Client: The target is a type II toxin-antitoxin system HicB family antitoxin from a Polyangiaceae bacterium.

Target sequence: MKSGRGVRVVRQDDGKLAARLPGRPECVGYGTTDVEAIAELFAVRTELEGHDAPRLRPADDGGWWAESARHPGCTARGETPAEAIAAVRRMEERWR

Starting binder: SELERLQRRLDELFARLMATGDPYKERLARTVQTIFQRVAANPSLSEEQKIDNAELAIIVFERLLAEPPQ

Structure prediction before any mutation:
């Protein structure tokens, strides 16, 4: 039987849901429903599988840093991987 | 091929979601469909990776169809 192989949705302490796939801690989506969390996870994974995927690393305060593959030194922070990716994409549009 | 079968399943589910008249379901369906179209068009992904992504999109659509309207 085929399934969404290894997608796990876990309830966070704040009541939000986190959807994850095995093997990549940065590959996580959040939402108020499991559908929203899984959709965000799908968006994040697609960005990270892309040709010019930004590099993600944990921030000291529990958030995430993203660095543009297009523009070295172009970095942005977000509370979640999705937010960090969105933020670095906005920075890329303004990068000189 | 298996990918083509899954793509037809996705198209069928997408049509059902767009027919619901539920703006929330329609918005999420369009988002997921757009993401999958990028996956399907990416030459750097193997057919097995594309199949895996299609299966994930199908799960989202099936769960979204099952949600009550609200």
């Amino acid at each position: 039987m085929k399934s969404g192989r290894g997608v796990r949705v876990v309830r966070q302490d704040d009541g939000k849901l986190a959807a994850r796939l095995p093997g990549r801690p940065e590959c996580v989506g959040y939402g108020t429903t499991d559908v929203e969390a899984i959709a965000e996870l799908f968006a994040v994974r697609t960005e990270l599988e892309g040709h010019d995927a930004p590099r993600l690393r944990p921030a000291d305060d529990g958030g995430w840093w993203a660095e543009s593959a297009r523009h070295p030194g172009c970095t942005a922070r977000g509370e979640t991987p999705a937010e960090a990716i969105a933020a670095v994409r906005r920075m890329e549009e303004r990068w000189r | 091929s298996e990918l083509e079968r899954l793509q037809r399943r996705l198209d069928e589910l997408f049509a059902r979601l767009m027919a619901t008249g539920d703006p929330y379901k329609e918005r999420l369906a369009r988002t997921v469909q757009t993401i999958f179209q990028r996956v399907a068009a990416n030459p750097s992904l193997s057919e097995e990776q594309k199949i895996d992504n299609a299966e994930l999109a199908i799960i989202v659509f099936e769960r979204l169809l099952a949600e009550p309207p609200q």

Consultant: All structures and binding effects here are computed estimates that only experiments could confirm.

Client: What happens in the first round, with E2L, N53V and L56Y?

Consultant: Predicted affinity decreases sharply, and no reliable pose emerges. In the starting binder, Asn53 hydrogen-bonds to target Arg45 and touches Phe42, Leu56 rests on target Ile38 and Phe42, and Glu2 makes no lasting contact. Valine cannot supply that bond and tyrosine may crowd the site, but their effects are inseparable.

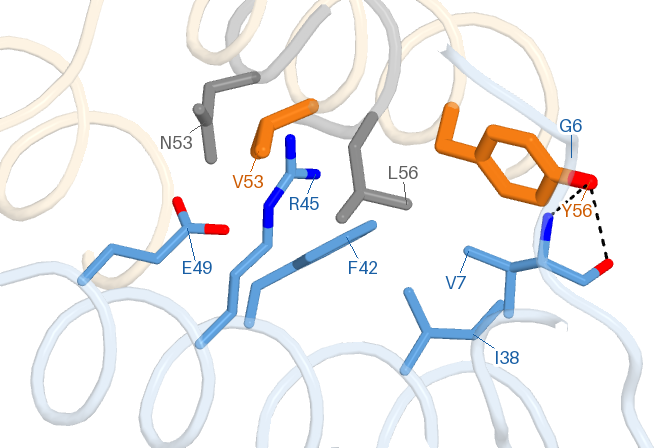
L56Y and N53V near target Ile38, Phe42 and Arg45, with old side chains gray, new ones orange and target residues blue. In every panel, a dashed line is a polar contact in that particular model; only those that persist from model to model count as bonds in the text.

Client: What about L56A with I59E?

Consultant: The pair is predicted to be severely damaging, leaving no trustworthy pose. Alanine shortens the side chain covering target Ile38 and Phe42, while glutamate puts a charge where binder Ile59 meets target Gly4. Either could weaken the nonpolar packing.

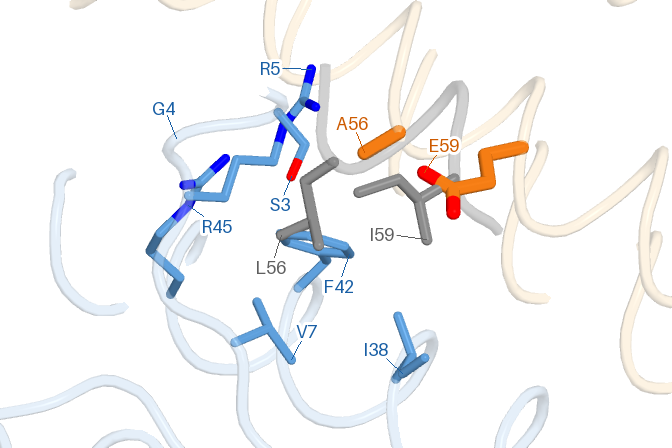
L56A and I59E beside target Gly4, Ile38 and Phe42.

Client: And E2Q with F36Y?

Consultant: They are predicted to be tolerated, with no gain, so the starting design remains the incumbent. Binder position 2 still has no steady partner, and tyrosine lies against target Phe42 as phenylalanine does, apparently with room for its hydroxyl.

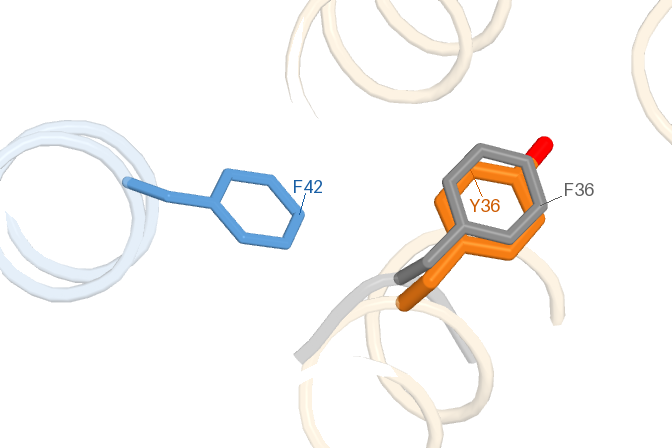
F36Y beside target Phe42.

Client: How does L28F fare?

Consultant: It is inferior by the score. Leu28, on the binder's second helix, only grazes target Val35, Glu36 and Ala39, whereas phenylalanine presses against the latter two. That fuller contact does not explain the decline.

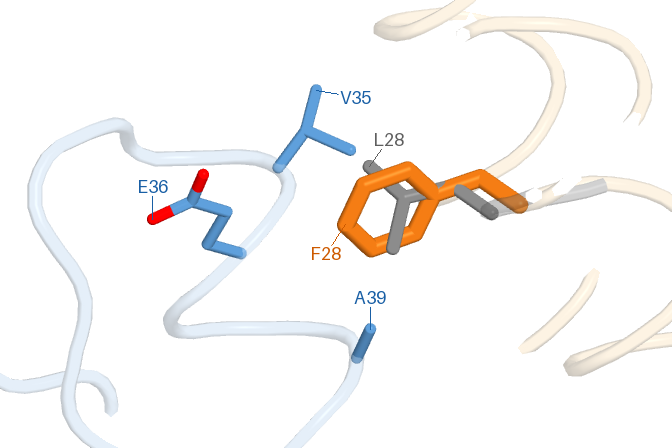
L28F near target Val35, Glu36 and Ala39.

Client: What do D52T, N53A and A57R do?

Consultant: Predicted affinity decreases steeply, and the pose becomes uncertain. Binder Asp52 and Asn53 hold target Arg45 through a salt bridge and a hydrogen bond, which the replacements are poorly equipped to keep. Arginine also brings a long, charged side chain to where binder Ala57 meets target Phe42. Any of these could contribute.

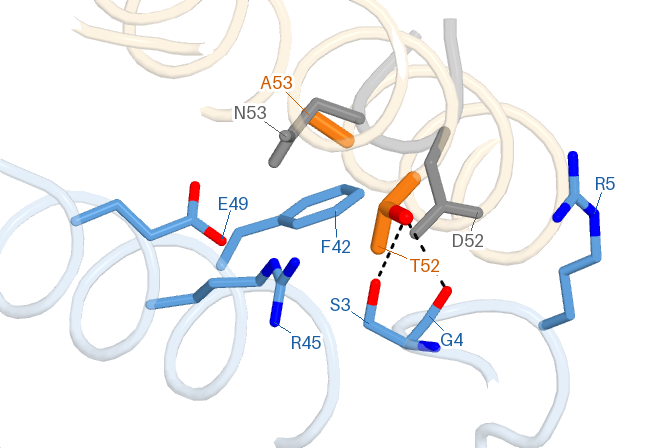
D52T and N53A near target Phe42, Arg45 and Glu49.

Client: Next, R38F and R63D?

Consultant: That variant is far inferior by the score, with no dependable pose. Binder Arg38 only brushes the target, but Arg63 forms a salt bridge with target Asp34 and lies across Val35 and Ile38. Aspartate there could repel Asp34, although R38F may share the blame.

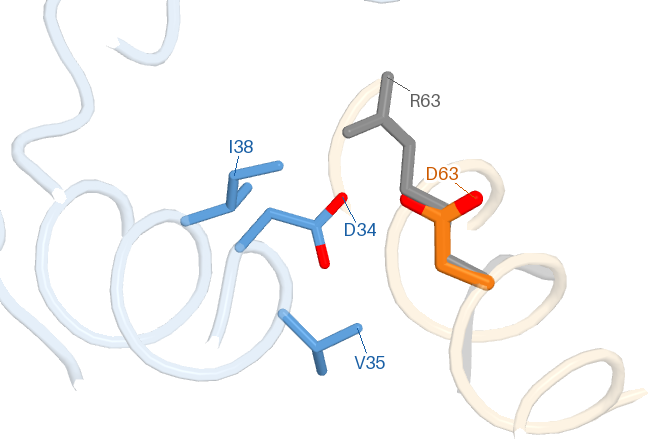
R63D near target Asp34, Val35 and Ile38, with the variant laid onto the earlier pose.

Client: What about R38L with L45M?

Consultant: These are predicted to be damaging. Binder position 38 loses its faint contact with target Thr46 and Glu47, while methionine in the binder's loop meets target Glu49 as leucine does. Such small differences leave the cause unclear.

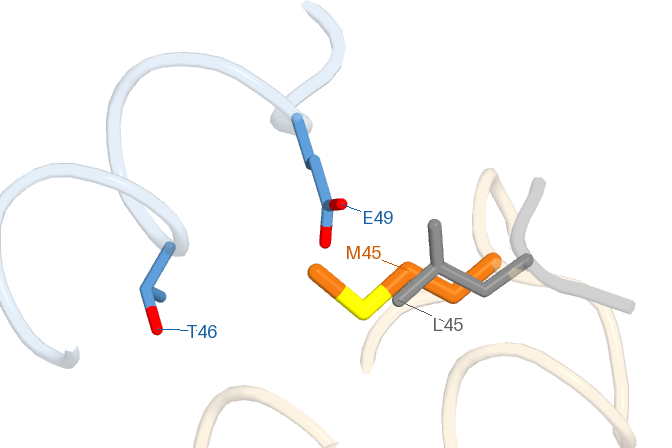
L45M near target Thr46 and Glu49.

Client: And A57P?

Consultant: Predicted affinity increases greatly, making this the new incumbent. Proline, in the binder's third helix, keeps alanine's contact with target Phe42, and binder Leu56 now reaches target Leu41. Meanwhile the binder loses the Asp52 salt bridge, the Asn53 contact with target Phe42 and the Ile59 contact with target Gly4. Proline may reseat the helix, but the contacts alone do not account for the gain.

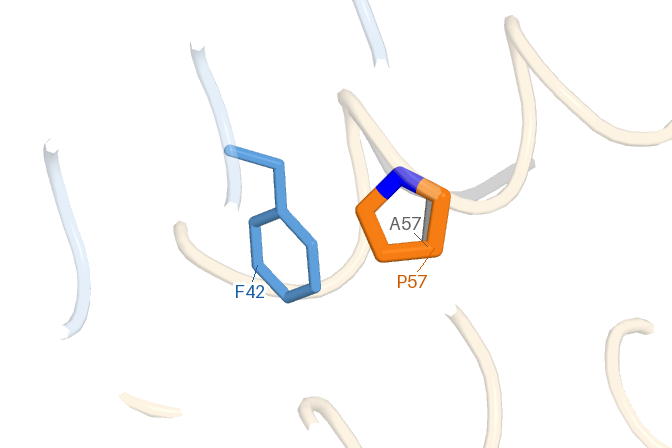
A57P against target Phe42.

Client: What follows from P57Y with I58L?

Consultant: The combination is predicted to be highly damaging, and no credible pose is found. Binder Ile58 has no steady partner, whereas Pro57 sits directly on target Phe42. Tyrosine may be too bulky there, though it is not tested alone.

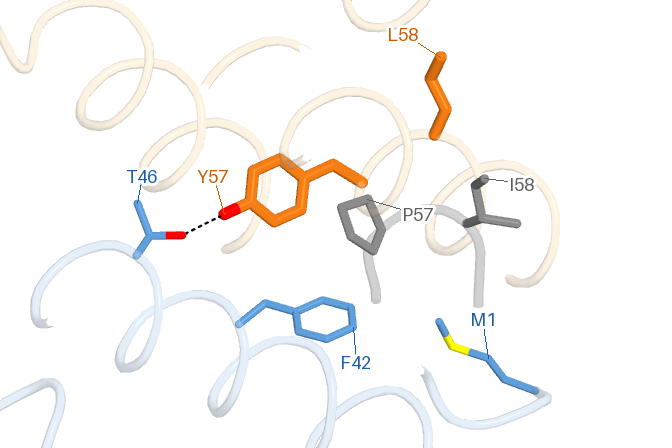
P57Y and I58L near target Met1, Phe42 and Thr46.

Client: How about Q49R and N53L?

Consultant: Together they are superior by the score and are carried forward. Binder position 49, previously without a steady contact, gains a salt bridge to target Glu49, though it nears the like charge of target Arg45. Binder Leu53 lies along target Arg45 and Glu49, which asparagine scarcely reaches in the Pro57 design, plausibly using their nonpolar stems. The binder also recovers its Asp52 salt bridge and the Leu45 contact with target Glu49.

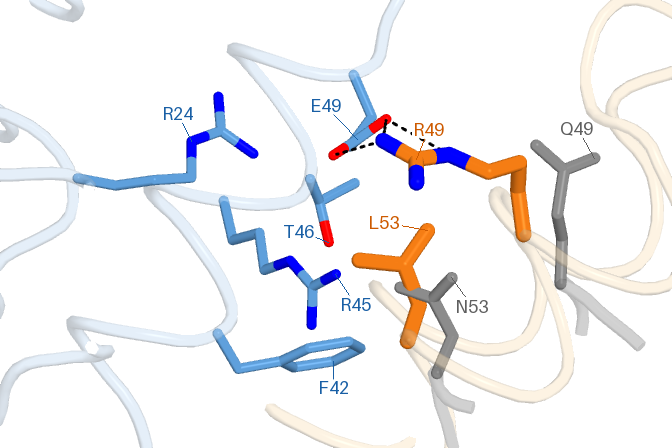
N53L and Q49R near target Phe42, Arg45 and Glu49.

Client: Then F36W, R49Q and E67M?

Consultant: The set is predicted to be advantageous and becomes the incumbent. Binder Trp36 keeps an aromatic face on target Phe42, which Leu53 now also touches. Restoring binder Gln49 trades the salt bridge for a hydrogen bond to target Glu49 and removes the positive charge near target Arg45. In the binder's tail, Met67 settles onto target Val35, a nonpolar partner that glutamate only skims. No single edit can take the credit.

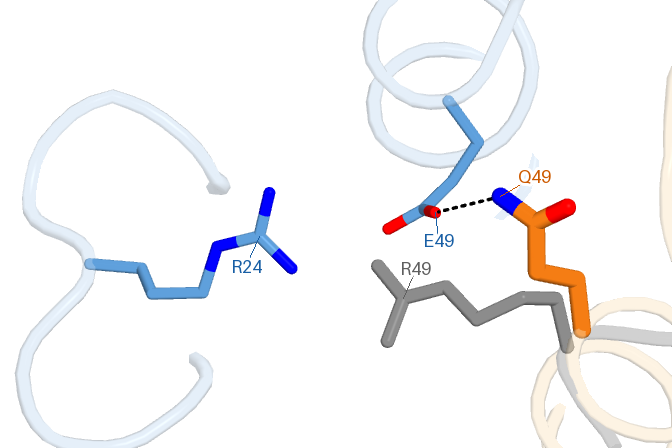
R49Q near target Arg24 and Glu49.

Client: What do L28R, V39S and V60L bring?

Consultant: Predicted affinity decreases markedly. Binder Leu60 extends valine's contacts with target Ile38 and Ala39 to Val35 and Phe42. However, binder Arg28 nearly lets go of target Val35 and Glu36, Ser39 nearly leaves target Thr46, and Tyr24 loses its hydrogen bonds to target Thr33 and Glu36. The second helix appears to loosen.

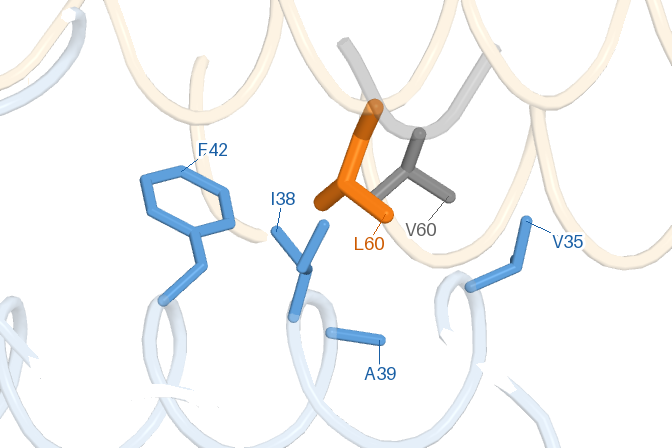
V60L among target Val35, Ile38, Ala39 and Phe42.

Client: And I35D, E55R and V60K?

Consultant: They are far inferior by the score, and the binder adopts a different pose. Binder Ile35 normally covers target Phe42, Ala43 and Thr46; aspartate keeps Phe42 but pairs with target Arg45. Binder Lys60 abandons target Ile38 and Ala39, and Arg55 finds no steady partner. Charging two nonpolar positions probably disfavors the original arrangement.

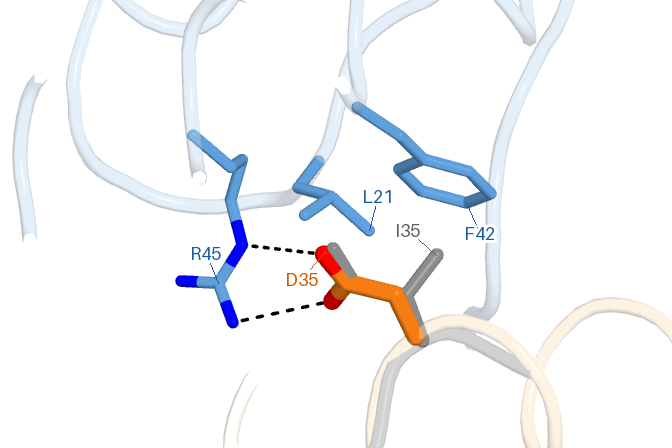
I35D near target Leu21, Phe42 and Arg45, with the old binder laid onto the new pose.

Client: What does P57L do?

Consultant: It is predicted to be tolerated, about level with the incumbent, which stays. Leucine also rests on target Phe42. Binder Leu53 exchanges target Glu49 for Thr46, while Tyr24 loses its bond to target Thr33 and Ile59 its contact with target Ser3. Proline's special backbone therefore seems unnecessary, and having more nonpolar surface than alanine may be what counts.

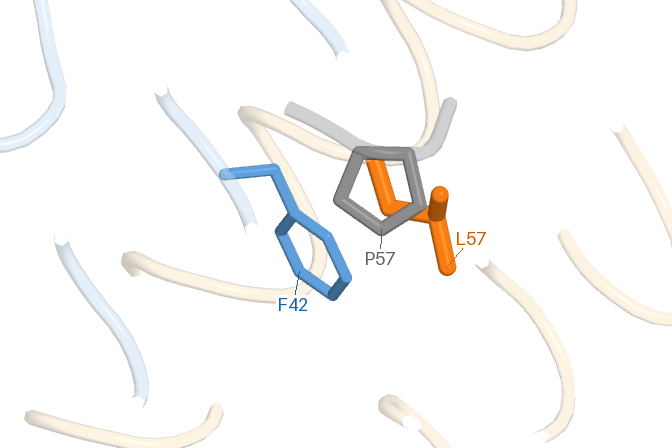
P57L beside target Phe42.

Client: How do L45F and R63A compare?

Consultant: Predicted affinity is essentially unchanged, and neither is kept. Binder Ala63 gives up the salt bridge to target Asp34 and most of arginine's packing, and Gln49 and Leu53 lose contacts too. Binder Phe45 adds target Gly50 to its Glu49 contact, and Glu55 pairs with target Arg5, possibly compensating. Binder Arg63 thus looks dispensable in this setting.

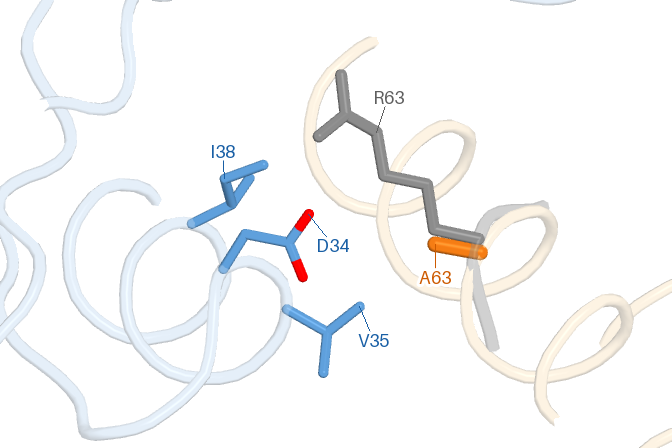
R63A near target Asp34, Val35 and Ile38.

Client: What about E55W with P57Y?

Consultant: The pair is predicted to be very damaging, and the pose shifts. Binder Trp55 makes no steady contact. Tyr57 still touches target Phe42 and adds hydrogen bonds to its backbone and to Thr46, but binder Val32 and Ile35 come off Phe42. Both variants containing Tyr57 fare badly, which suggests crowding without isolating it.

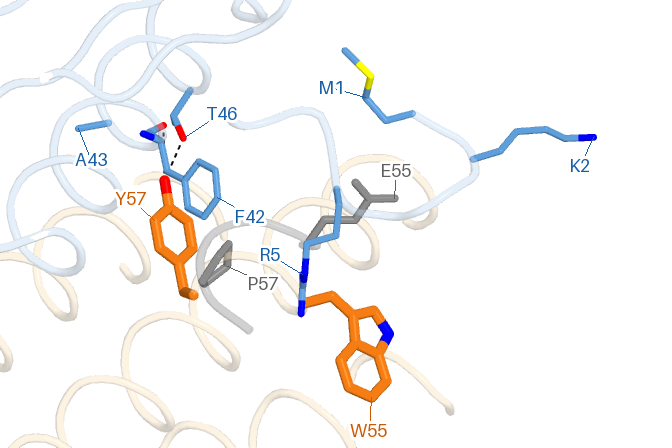
P57Y and E55W near target Met1, Arg5, Phe42 and Thr46.

Client: And I35F with V60T?

Consultant: Predicted affinity decreases substantially. Binder Phe35 retains isoleucine's partners, target Phe42, Ala43 and Thr46, but the more polar Thr60 hardly reaches target Ile38 and Ala39. Binder Leu53 also leaves target Phe42, and Gln49 loses its hydrogen bond. Either the ring's bulk or the weaker packing could be responsible.

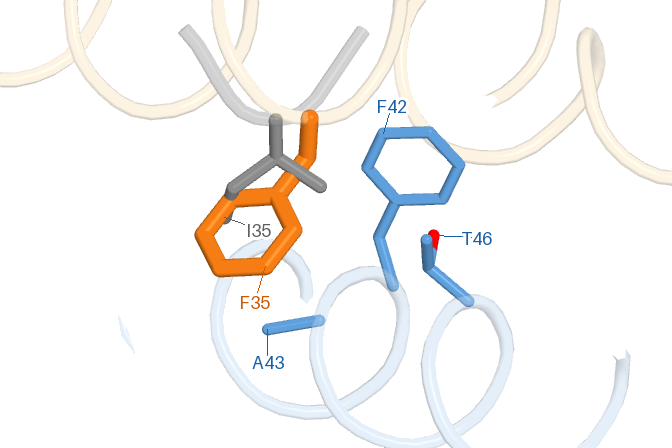
I35F against target Phe42, Ala43 and Thr46.

Client: What happens with V32F and E55D?

Consultant: This variant is much inferior by the score. Binder Phe32 adds target Ala39 to valine's Phe42 contact, and Asp55, replacing a barely engaged glutamate, pairs with target Arg45. Yet binder Trp36 leaves target Phe42, Val60 leaves target Ala39, and Gln49 loses its hydrogen bond. The larger ring may displace its neighbors.

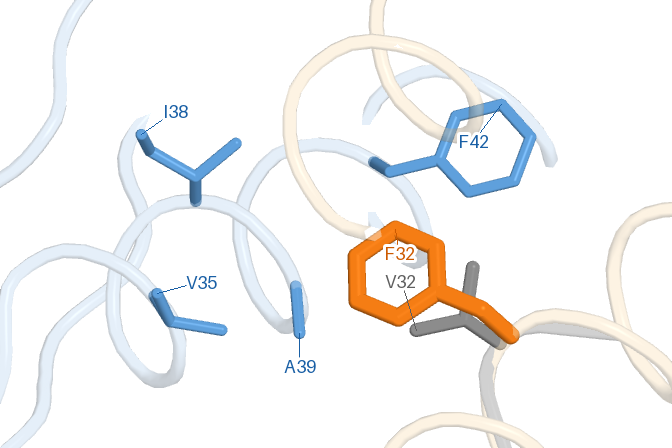
V32F near target Val35, Ile38, Ala39 and Phe42.

Client: Which design is best overall?

Consultant: The round eleven design, carrying F36W, N53L, A57P and E67M. It is far superior to the start by the score, and its interface is confidently predicted.

Final binder: SELERLQRRLDELFARLMATGDPYKERLARTVQTIWQRVAANPSLSEEQKIDLAELPIIVFERLLAMPPQ

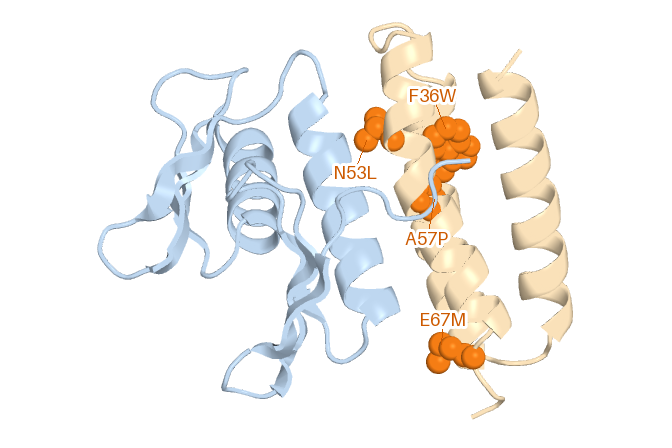
The final complex, with the target pale blue, the binder pale orange and the side chains that differ from the start as orange spheres.

Client: What does this target want from a binder?

Consultant: The predictions favor a nonpolar cluster around target Phe42, formed by binder Val32, Ile35, Leu53, Leu56, an aromatic residue at 36, and proline or leucine at 57. Binder Leu28, Val60, Leu64 and Met67 extend it over target Val35, Ile38 and Ala39, while Val39 covers target Thr46.

Around the edges, the favored design pairs binder Tyr24 with target Thr33 and Glu36, binder Asp52 with target Arg45, and binder Gln49 with target Glu49. Binder Arg63 pairs with target Asp34 but appears replaceable.

The predictions disfavor phenylalanine at binder position 28. More tentatively, because those edits come in groups, they argue against aromatic rings at 32, 35, 56 and 57, charged or polar residues within the nonpolar patch, and aspartate at 63. Here, new contacts often fail to raise predicted affinity when existing packing is lost.